# Fitting a Minibinder to a Bacterial Cytochrome c

The surface our binder covers on this bacterial cytochrome c is mostly helical and runs out into the tail of the chain. It combines small, uncharged side chains with a number of lysines. The binder, 89 residues long, meets it mainly with its second and third helices.

Target sequence: MKITTSFSIATLATLLITHFLFAQATDIKEIMTKANKAGGLFPQIQKGLKAPAPNWANLKNDSDELVSLATMLGKSKPPKGDAASWATMSKGYLDEATALKTAIAAMNKAGADAAIGKLATSCTGCHKAHKN

Starting design: QVISWKELLKIFRKYLREEGTLFAAYWRTDDLLEEIREELEEEGEEEKVKEIKKIEDRFLDFADKAFKKYPEQSEVDVEQYDEEIEKAQ

The predicted pose of the binder on its target:
Amino acid sequence: MKITTSFSIATLATLLITHFLFAQATDIKEIMTKANKAGGLFPQIQKGLKAPAPNWANLKNDSDELVSLATMLGKSKPPKGDAASWATMSKGYLDEATALKTAIAAMNKAGADAAIGKLATSCTGCHKAHKN
Amino acid sequence: QVISWKELLKIFRKYLREEGTLFAAYWRTDDLLEEIREELEEEGEEEKVKEIKKIEDRFLDFADKAFKKYPEQSEVDVEQYDEEIEKAQ
């Protein structure tokens, strides 16, 4: 829809900034869907580690993709909260995803379970600081 | 349309039984709250959006305490978490 010539440069800049922020929030939602929601990588890895004979090749593939998503998360901008907090929390998430990948590559179930626990407990703090 | 706290905890307990982990139950409940909030935002229901955000914040606090209390639990025994649900009411 065409906006009248009464629009100022400040009004146009506001619309562009709002659009950018919504696009960043949408990117984070897609990452969270692929990583953490039902059918996502984390619950699949959690389930795979419980198997009596884990399929380590499948777990490695899933954990590689989780690290890729964690890397993308750190490059995103959250809808709220300060940048230093986001950098700290997203690095922490990436570090624990990397620890999970390393443990899986070594077929170290105890190490993988520990990383899973830390990843699972990290969600609420980040959401409180940077979501909604 | 705005879910009450007691109704939300009932749904969370149902999700715990269905999913078998605190993680999956949390994410499924969080997703439900987000869907409710987004629908209310689209409808322009500003006061109801404020109400659902308070419930979202309360649920985050509840879930944070549950995760910290049971960090090594990969499976959920619903009776084990009943005390946390009762305290949250």

All structures and outcomes here are computed predictions, plausible but untested by experiment. Each mutant is made from, and compared with, the best binder so far, called the working design. Substitutions are always in the binder, and the residues it touches are the target's.

## 1. Positions 56 and 60

Problem: In helix 3, Glu56 grazes the target's Asn132, while Leu60 rests against Thr124, His127 and Lys128. What follows from Glu56 to Asn with Leu60 to Asp?

Solution: The pair is predicted to be deleterious. The model cannot place this mutant reliably, so there are no new contacts to read. Burying a charge where leucine sat may be costly, though either substitution could be responsible.

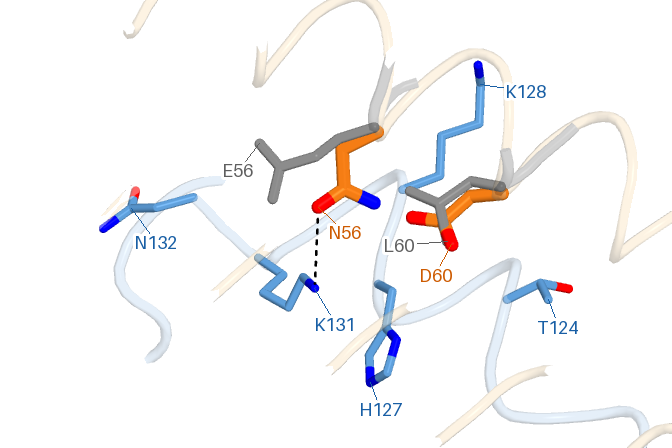
Leu60 to Asp and Glu56 to Asn near Thr124, His127, Lys128 and Asn132, with old side chains gray, new ones orange and target residues blue. These views use one predicted model apiece and draw its polar contacts as dashes; the discussion ignores those that don't recur across predictions.

## 2. Position 60

Problem: Leu60 lies against the target's Thr124, His127 and Lys128. How does Leu60 to Tyr fare?

Solution: This is a predicted gain, and Tyr60 enters the working design. The ring meets His127 and Lys128, while the binder's Tyr26 reaches Cys123, its Asp30 hydrogen-bonds to His127 and its Arg37 touches Asn132. A broad aromatic face probably suits the histidine ring and the lysine's hydrocarbon stem.

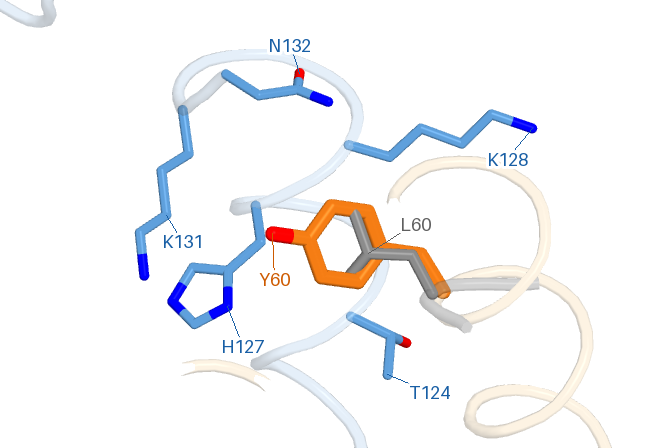
Leu60 to Tyr beside the target's Thr124, His127 and Lys128.

## 3. Positions 63 and 64

Problem: Further along helix 3, Ala63 brushes the target's Thr124, and Asp64 touches and hydrogen-bonds to it. What do Ala63 to Met and Asp64 to Tyr bring?

Solution: We expect a stronger binder, and both substitutions are carried forward. Met63 still only brushes Thr124, while Tyr64 gives up the hydrogen bond and lies against Thr121. Covering that threonine may be worth more than the bond, but the credit belongs to the pair.

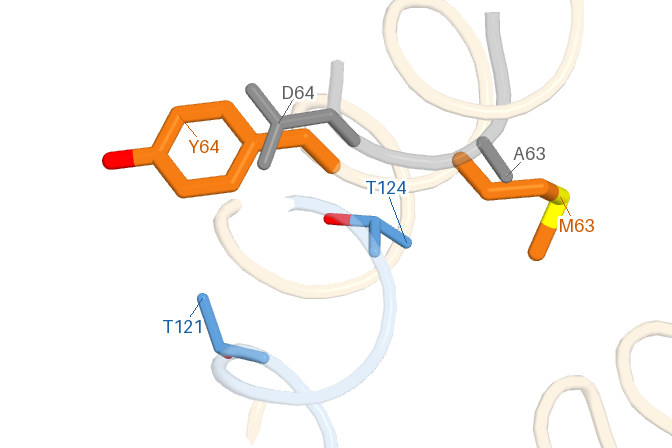
Asp64 to Tyr and Ala63 to Met with the target's Thr121 and Thr124.

## 4. Position 21

Problem: Thr21, in a binder loop, makes glancing contact with the target's Gln46. Does Thr21 to Val matter?

Solution: It is predicted to be deleterious. Val21 has no lasting target contact, and the binder's Lys68 leaves Thr121. The two side chains are similar in shape, so the missing hydroxyl may have supported the loop, though the contacts explain little.

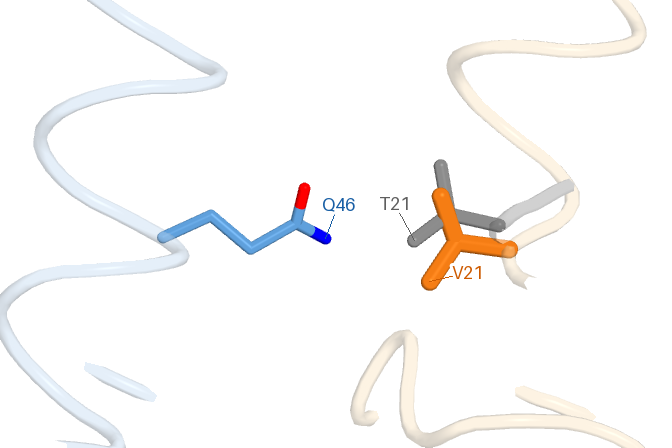
Thr21 to Val near the target's Gln46.

## 5. Positions 57 and 60

Problem: In helix 3, Asp57 touches the target's Lys128 and hydrogen-bonds to Asn132, and Tyr60 contacts both of these and His127. What about Asp57 to Trp with Tyr60 to Glu?

Solution: The predicted loss is large. Both new residues touch Lys128, but position 60 lets go of His127, and the binder's Asp30 loses its bond to that histidine. Several contacts with Asn132 also vanish. Uncovering His127 is a plausible cause, although the bulky tryptophan may contribute.

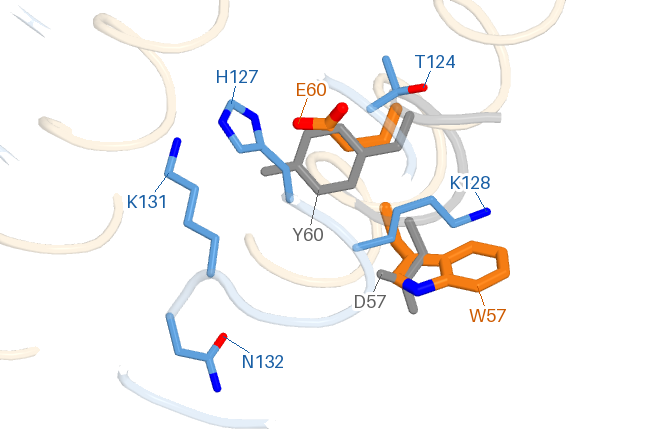
Tyr60 to Glu and Asp57 to Trp around the target's His127, Lys128 and Asn132.

## 6. Positions 67 and 68

Problem: Late in helix 3, Phe67 covers the target's Ala120, Thr121 and Thr124, and Lys68 touches Thr121. How do Phe67 to Tyr and Lys68 to Glu compare?

Solution: A weaker binder is expected. Tyr67 keeps the same partners and Glu68 loses contact, while the binder's Glu72 picks up Gln46 and Ala120. The added hydroxyl may sit poorly here, or the lysine may be missed.

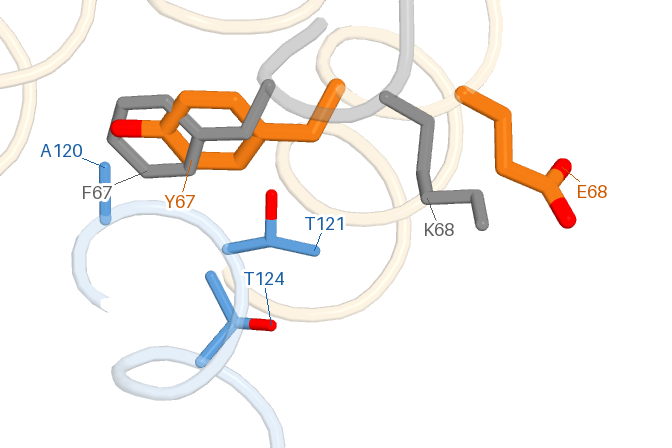
Phe67 to Tyr and Lys68 to Glu opposite the target's Ala120, Thr121 and Thr124.

## 7. Position 34

Problem: Glu34, in helix 2, forms salt bridges with the target's Lys29 and Lys131. What is the effect of Glu34 to Ile?

Solution: It is predicted to be strongly deleterious. Ile34 touches Lys131 but cannot pair with either charge, and the binder's Asp30 loses its bond to His127. This lone substitution suggests that the spot between the lysines needs a negative charge.

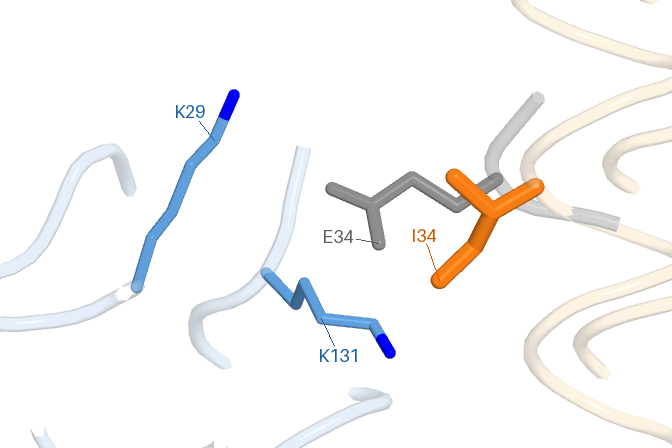
Glu34 to Ile with the target's Lys29 and Lys131.

## 8. Positions 61 and 64

Problem: In helix 3, Asp61 pairs with the target's Lys128, and Tyr64 rests on Thr121. Where do Asp61 to Glu and Tyr64 to Leu take us?

Solution: They give a much weaker predicted binder. Glu61 preserves the salt bridge, but Leu64 leaves Thr121 and merely skims Thr124. The lost ring is the likelier explanation, though the longer acid is not tested alone.

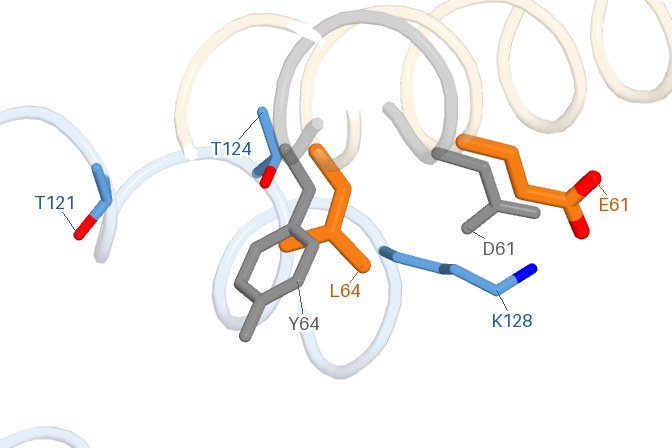
Tyr64 to Leu and Asp61 to Glu near the target's Thr121, Thr124 and Lys128.

## 9. Positions 26 and 27

Problem: In helix 2, Tyr26 contacts the target's Cys123, Thr124 and His127, hydrogen-bonding to the last. Trp27 spans Met32, Asn36, Lys37 and His127. What happens with Tyr26 to Val and Trp27 to Tyr?

Solution: A large loss is predicted, and the model finds no trustworthy arrangement of the complex. Both side chains shrink, and valine cannot make tyrosine's hydrogen bond. Together the original rings probably anchor the interface.

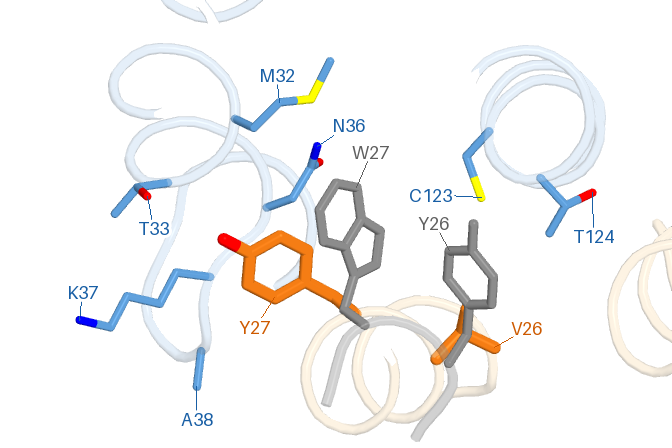
Trp27 to Tyr and Tyr26 to Val facing the target's Met32, Asn36, Lys37, Cys123 and Thr124.

## 10. Positions 23 and 71

Problem: Phe23, in helix 2, nestles against the target's Asn36, Phe42 and Ala120. Pro71, in a loop, shares a backbone hydrogen bond with Gly117. How do Phe23 to Gln and Pro71 to Asn fare?

Solution: The combination is predicted to be deleterious. Gln23 bonds to the backbone of Asn36 and keeps Phe42 but loses Ala120, while Asn71 only grazes Gly117. The new bond may not repay the loss of nonpolar bulk, and removing proline may loosen the loop.

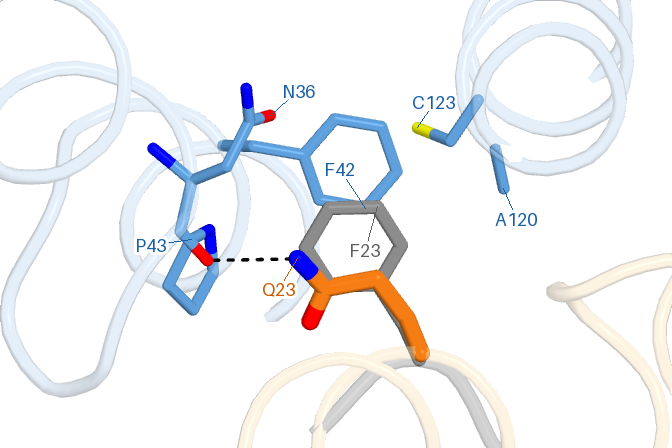
Phe23 to Gln among the target's Asn36, Phe42 and Ala120.

## 11. Position 30

Problem: Asp30, in helix 2, hydrogen-bonds to the target's His127 and forms a salt bridge with Lys131. What does Asp30 to Thr do?

Solution: It is predicted to be neutral, and the working design stands. Thr30 holds no lasting contact, while the binder's Arg37 bonds to the backbone of Asn132 and nears the like-charged Lys131. Aspartate's interactions may only just repay the cost of shedding its water.

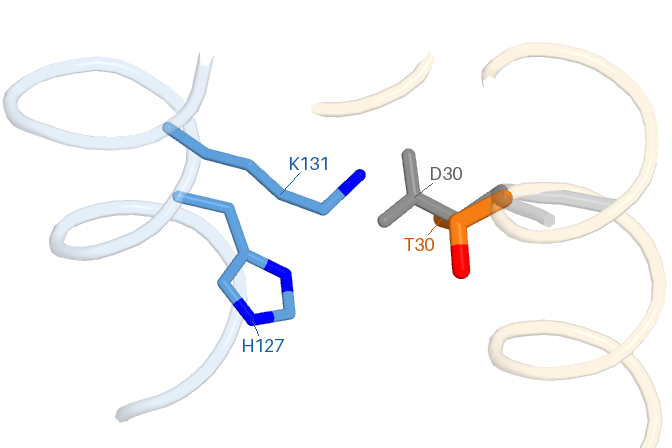
Asp30 to Thr beside the target's His127 and Lys131.

## 12. Positions 30 and 66

Problem: Asp30 still engages the target's His127 and Lys131, whereas Ala66, in helix 3, has no regular partner there. What comes of Asp30 to Ile with Ala66 to Leu?

Solution: The pair is predicted to be beneficial and joins the working design. Ile30 lightly touches His127 and Lys131, and Leu66 stays off the target. Arg37 bonds to the backbone of Asn132, but it also does so in the neutral Thr30 mutant. The contacts leave the gain unexplained, though better packing within the binder is one possibility.

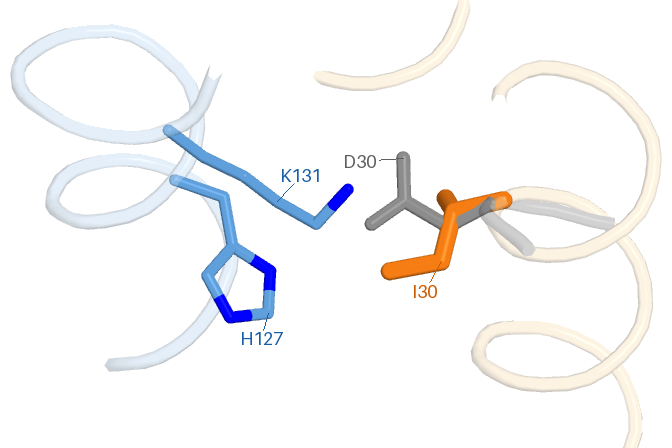
Asp30 to Ile with the target's His127 and Lys131.

## 13. Positions 53 and 88

Problem: Neither Lys53 in helix 3 nor Ala88 in helix 4 now keeps steady contact with the target. Do Lys53 to Arg and Ala88 to Ser make a difference?

Solution: Predicted binding is essentially unchanged, so neither is kept. Arg53 approaches the target's like-charged Lys80, and Ser88 remains clear of the interface. These mild substitutions probably lie too far out to matter.

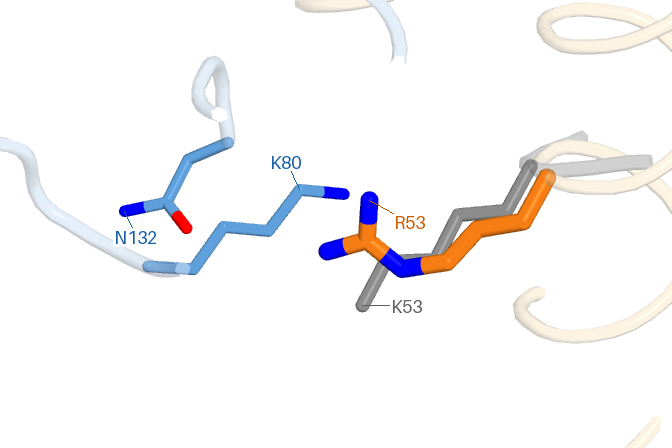
Lys53 to Arg near the target's Lys80 and Asn132.

## 14. Positions 12 and 53

Problem: Phe12, in helix 1, has no stable target contact, and neither does Lys53. What if Phe12 to Tyr accompanies Lys53 to Arg?

Solution: The prediction is neutral, and we retain the working design. Tyr12 stays away from the target, while Arg53 nears Lys80 and touches Asn132. Both mutants carrying Arg53 suggest that this edge accepts either basic residue.

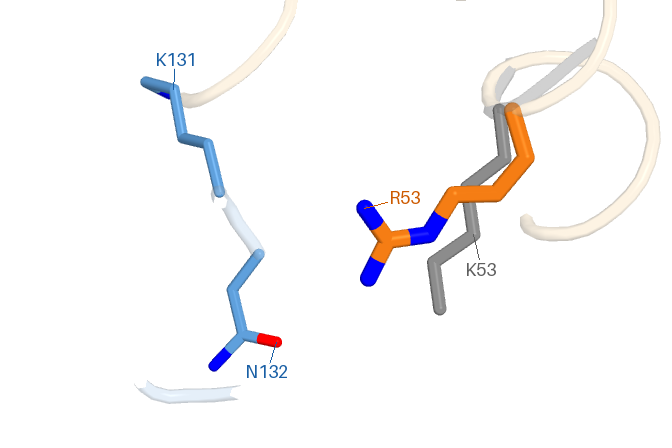
Lys53 to Arg with the target's Lys131 and Asn132.

## 15. Positions 31 and 57

Problem: Asp31, in helix 2, pairs with the target's Lys37, and Asp57 touches Lys128. How do Asp31 to Gln and Asp57 to Tyr turn out?

Solution: We expect a weaker binder. Tyr57 hydrogen-bonds to Lys80 and the backbone of Lys128, but Gln31 loses the salt bridge, and the binder's Trp27 trades His127 for Thr33. Removing acids from opposite a lysine-rich surface probably outweighs the new bonds.

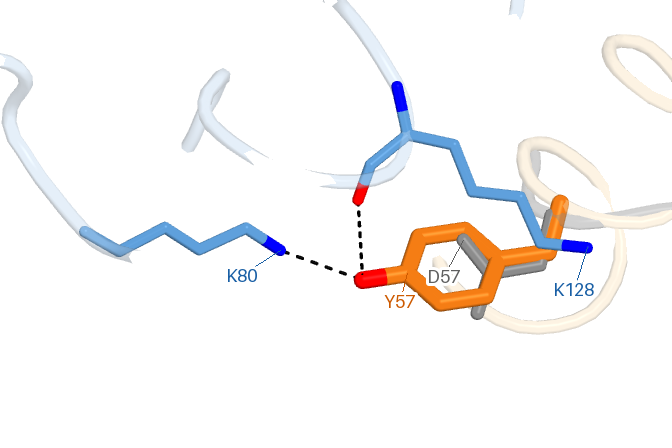
Asp57 to Tyr near the target's Lys80 and Lys128.

## 16. Positions 67 and 73

Problem: Phe67 covers the target's Ala120, Thr121 and Thr124. In the following loop, Gln73 touches Ile116 and Ala120 and makes a backbone hydrogen bond with Gln46. What about Phe67 to Ile with Gln73 to Asn?

Solution: The result is a predicted loss. Ile67 no longer reaches Thr124, and Asn73 only skims Gln46 and Lys50. Both side chains are shorter, which probably leaves this patch less well covered.

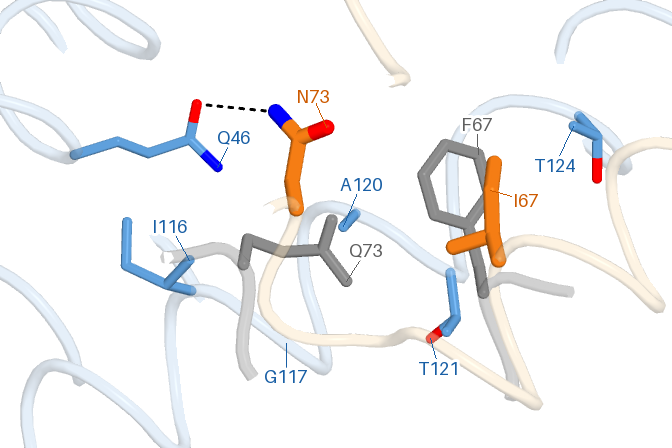
Gln73 to Asn and Phe67 to Ile around the target's Gln46, Ile116, Ala120, Thr121 and Thr124.

## 17. Positions 64 and 75

Problem: Tyr64 lies against the target's Thr121, and the loop residue Glu75 against Lys50. What follows from Tyr64 to Glu and Glu75 to Leu?

Solution: This mutant is expected to bind more weakly. Glu64 just brushes Thr124, Leu75 makes only faint contact with Lys50, and the binder's Tyr60 loses Thr124. As with leucine at 64, Thr121 loses its aromatic cover, though removing an acid near Lys50 may also count.

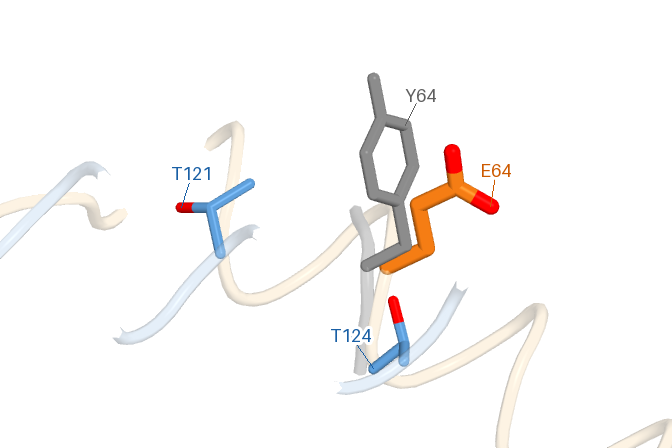
Tyr64 to Glu with the target's Thr121 and Thr124.

## 18. Position 30

Problem: Ile30 lightly touches the target's His127 and Lys131. How does Ile30 to Tyr compare?

Solution: It is predicted to be deleterious. Tyr30 makes fuller contact with both, but the binder's Glu34 loses its salt bridge to Lys131, and its Arg37 comes close to that positive charge. The ring seems to disturb a more valuable interaction, in keeping with the Glu34 to Ile result.

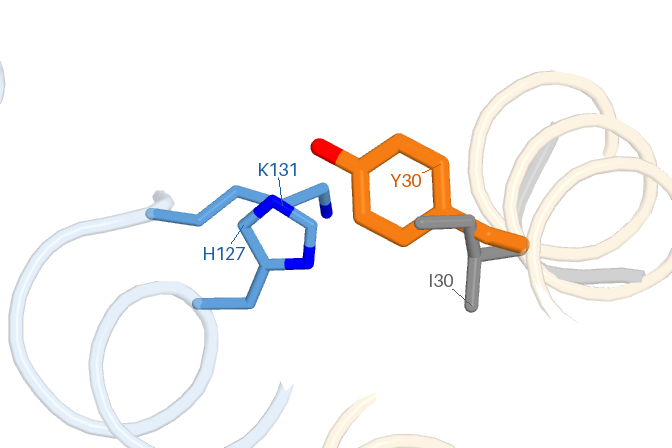
Ile30 to Tyr beside the target's His127 and Lys131.

## 19. Positions 60 and 74

Problem: Tyr60 now contacts the target's Thr124, His127 and Lys128, and the loop residue Ser74 touches Lys50. What do Tyr60 to Leu and Ser74 to Asp bring?

Solution: They bring a predicted loss. Leu60 keeps the same partners, Asp74 only grazes Lys50, and the binder's Glu56 pairs with Lys131. The earlier single substitution at 60 suggests that leucine covers this site less well than tyrosine, although Asp74 may add to the cost.

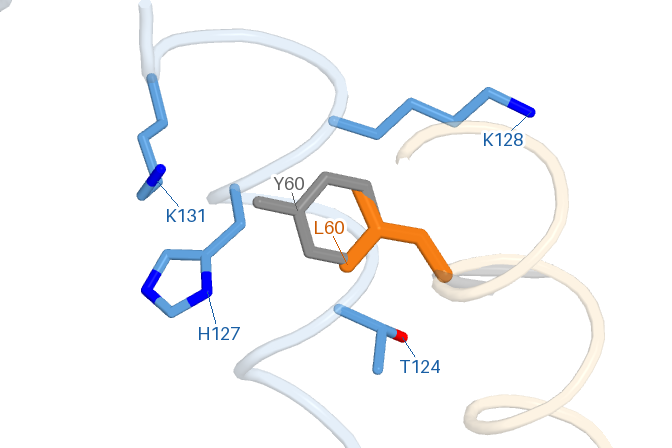
Tyr60 to Leu facing the target's Thr124, His127 and Lys128.

## What this target wants

The best design overall is mutant 12, which carries Asp30 to Ile, Leu60 to Tyr, Ala63 to Met, Asp64 to Tyr and Ala66 to Leu. It is expected to be a much stronger binder than the starting design, and its interface is modelled with confidence.

Final design: QVISWKELLKIFRKYLREEGTLFAAYWRTIDLLEEIREELEEEGEEEKVKEIKKIEDRFYDFMYKLFKKYPEQSEVDVEQYDEEIEKAQ

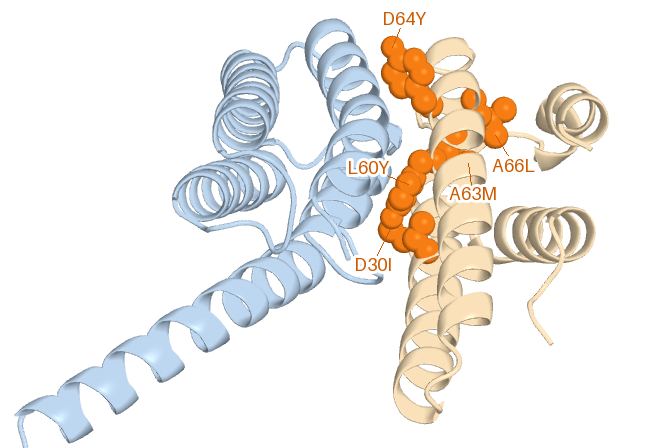
The whole final complex, with the target pale blue, the binder pale orange and side chains that differ from the start as orange spheres.

The predictions favor an aromatic center. On binder helix 2, Phe23 meets the target's Phe42 and Ala120, Tyr26 bonds to His127, and Trp27 stretches from Met32 to His127. On helix 3, Tyr60 covers His127 and Lys128, Tyr64 covers Thr121, and Phe67 lies over Ala120 and the nearby threonines. Of these, only the preference at 60 rests on a single substitution.

Around that center, they favor acids facing the target's lysines, most clearly the binder's Glu34 between Lys29 and Lys131. The binder's Asp31, Glu38 and Asp61 also pair with Lys37, Lys29 and Lys128, respectively. In the loops, the predictions support keeping Thr21 and, less certainly, Pro71 and Gln73. Position 30 needs no charge and suits a modest side chain, while 12, 53 and 88 tolerate the conservative substitutions tried.

The predictions argue against shrinking the central rings, putting an acid at 60, removing the charge at 34 or crowding it with a ring at 30. An added contact is a poor trade when it disturbs one that matters more.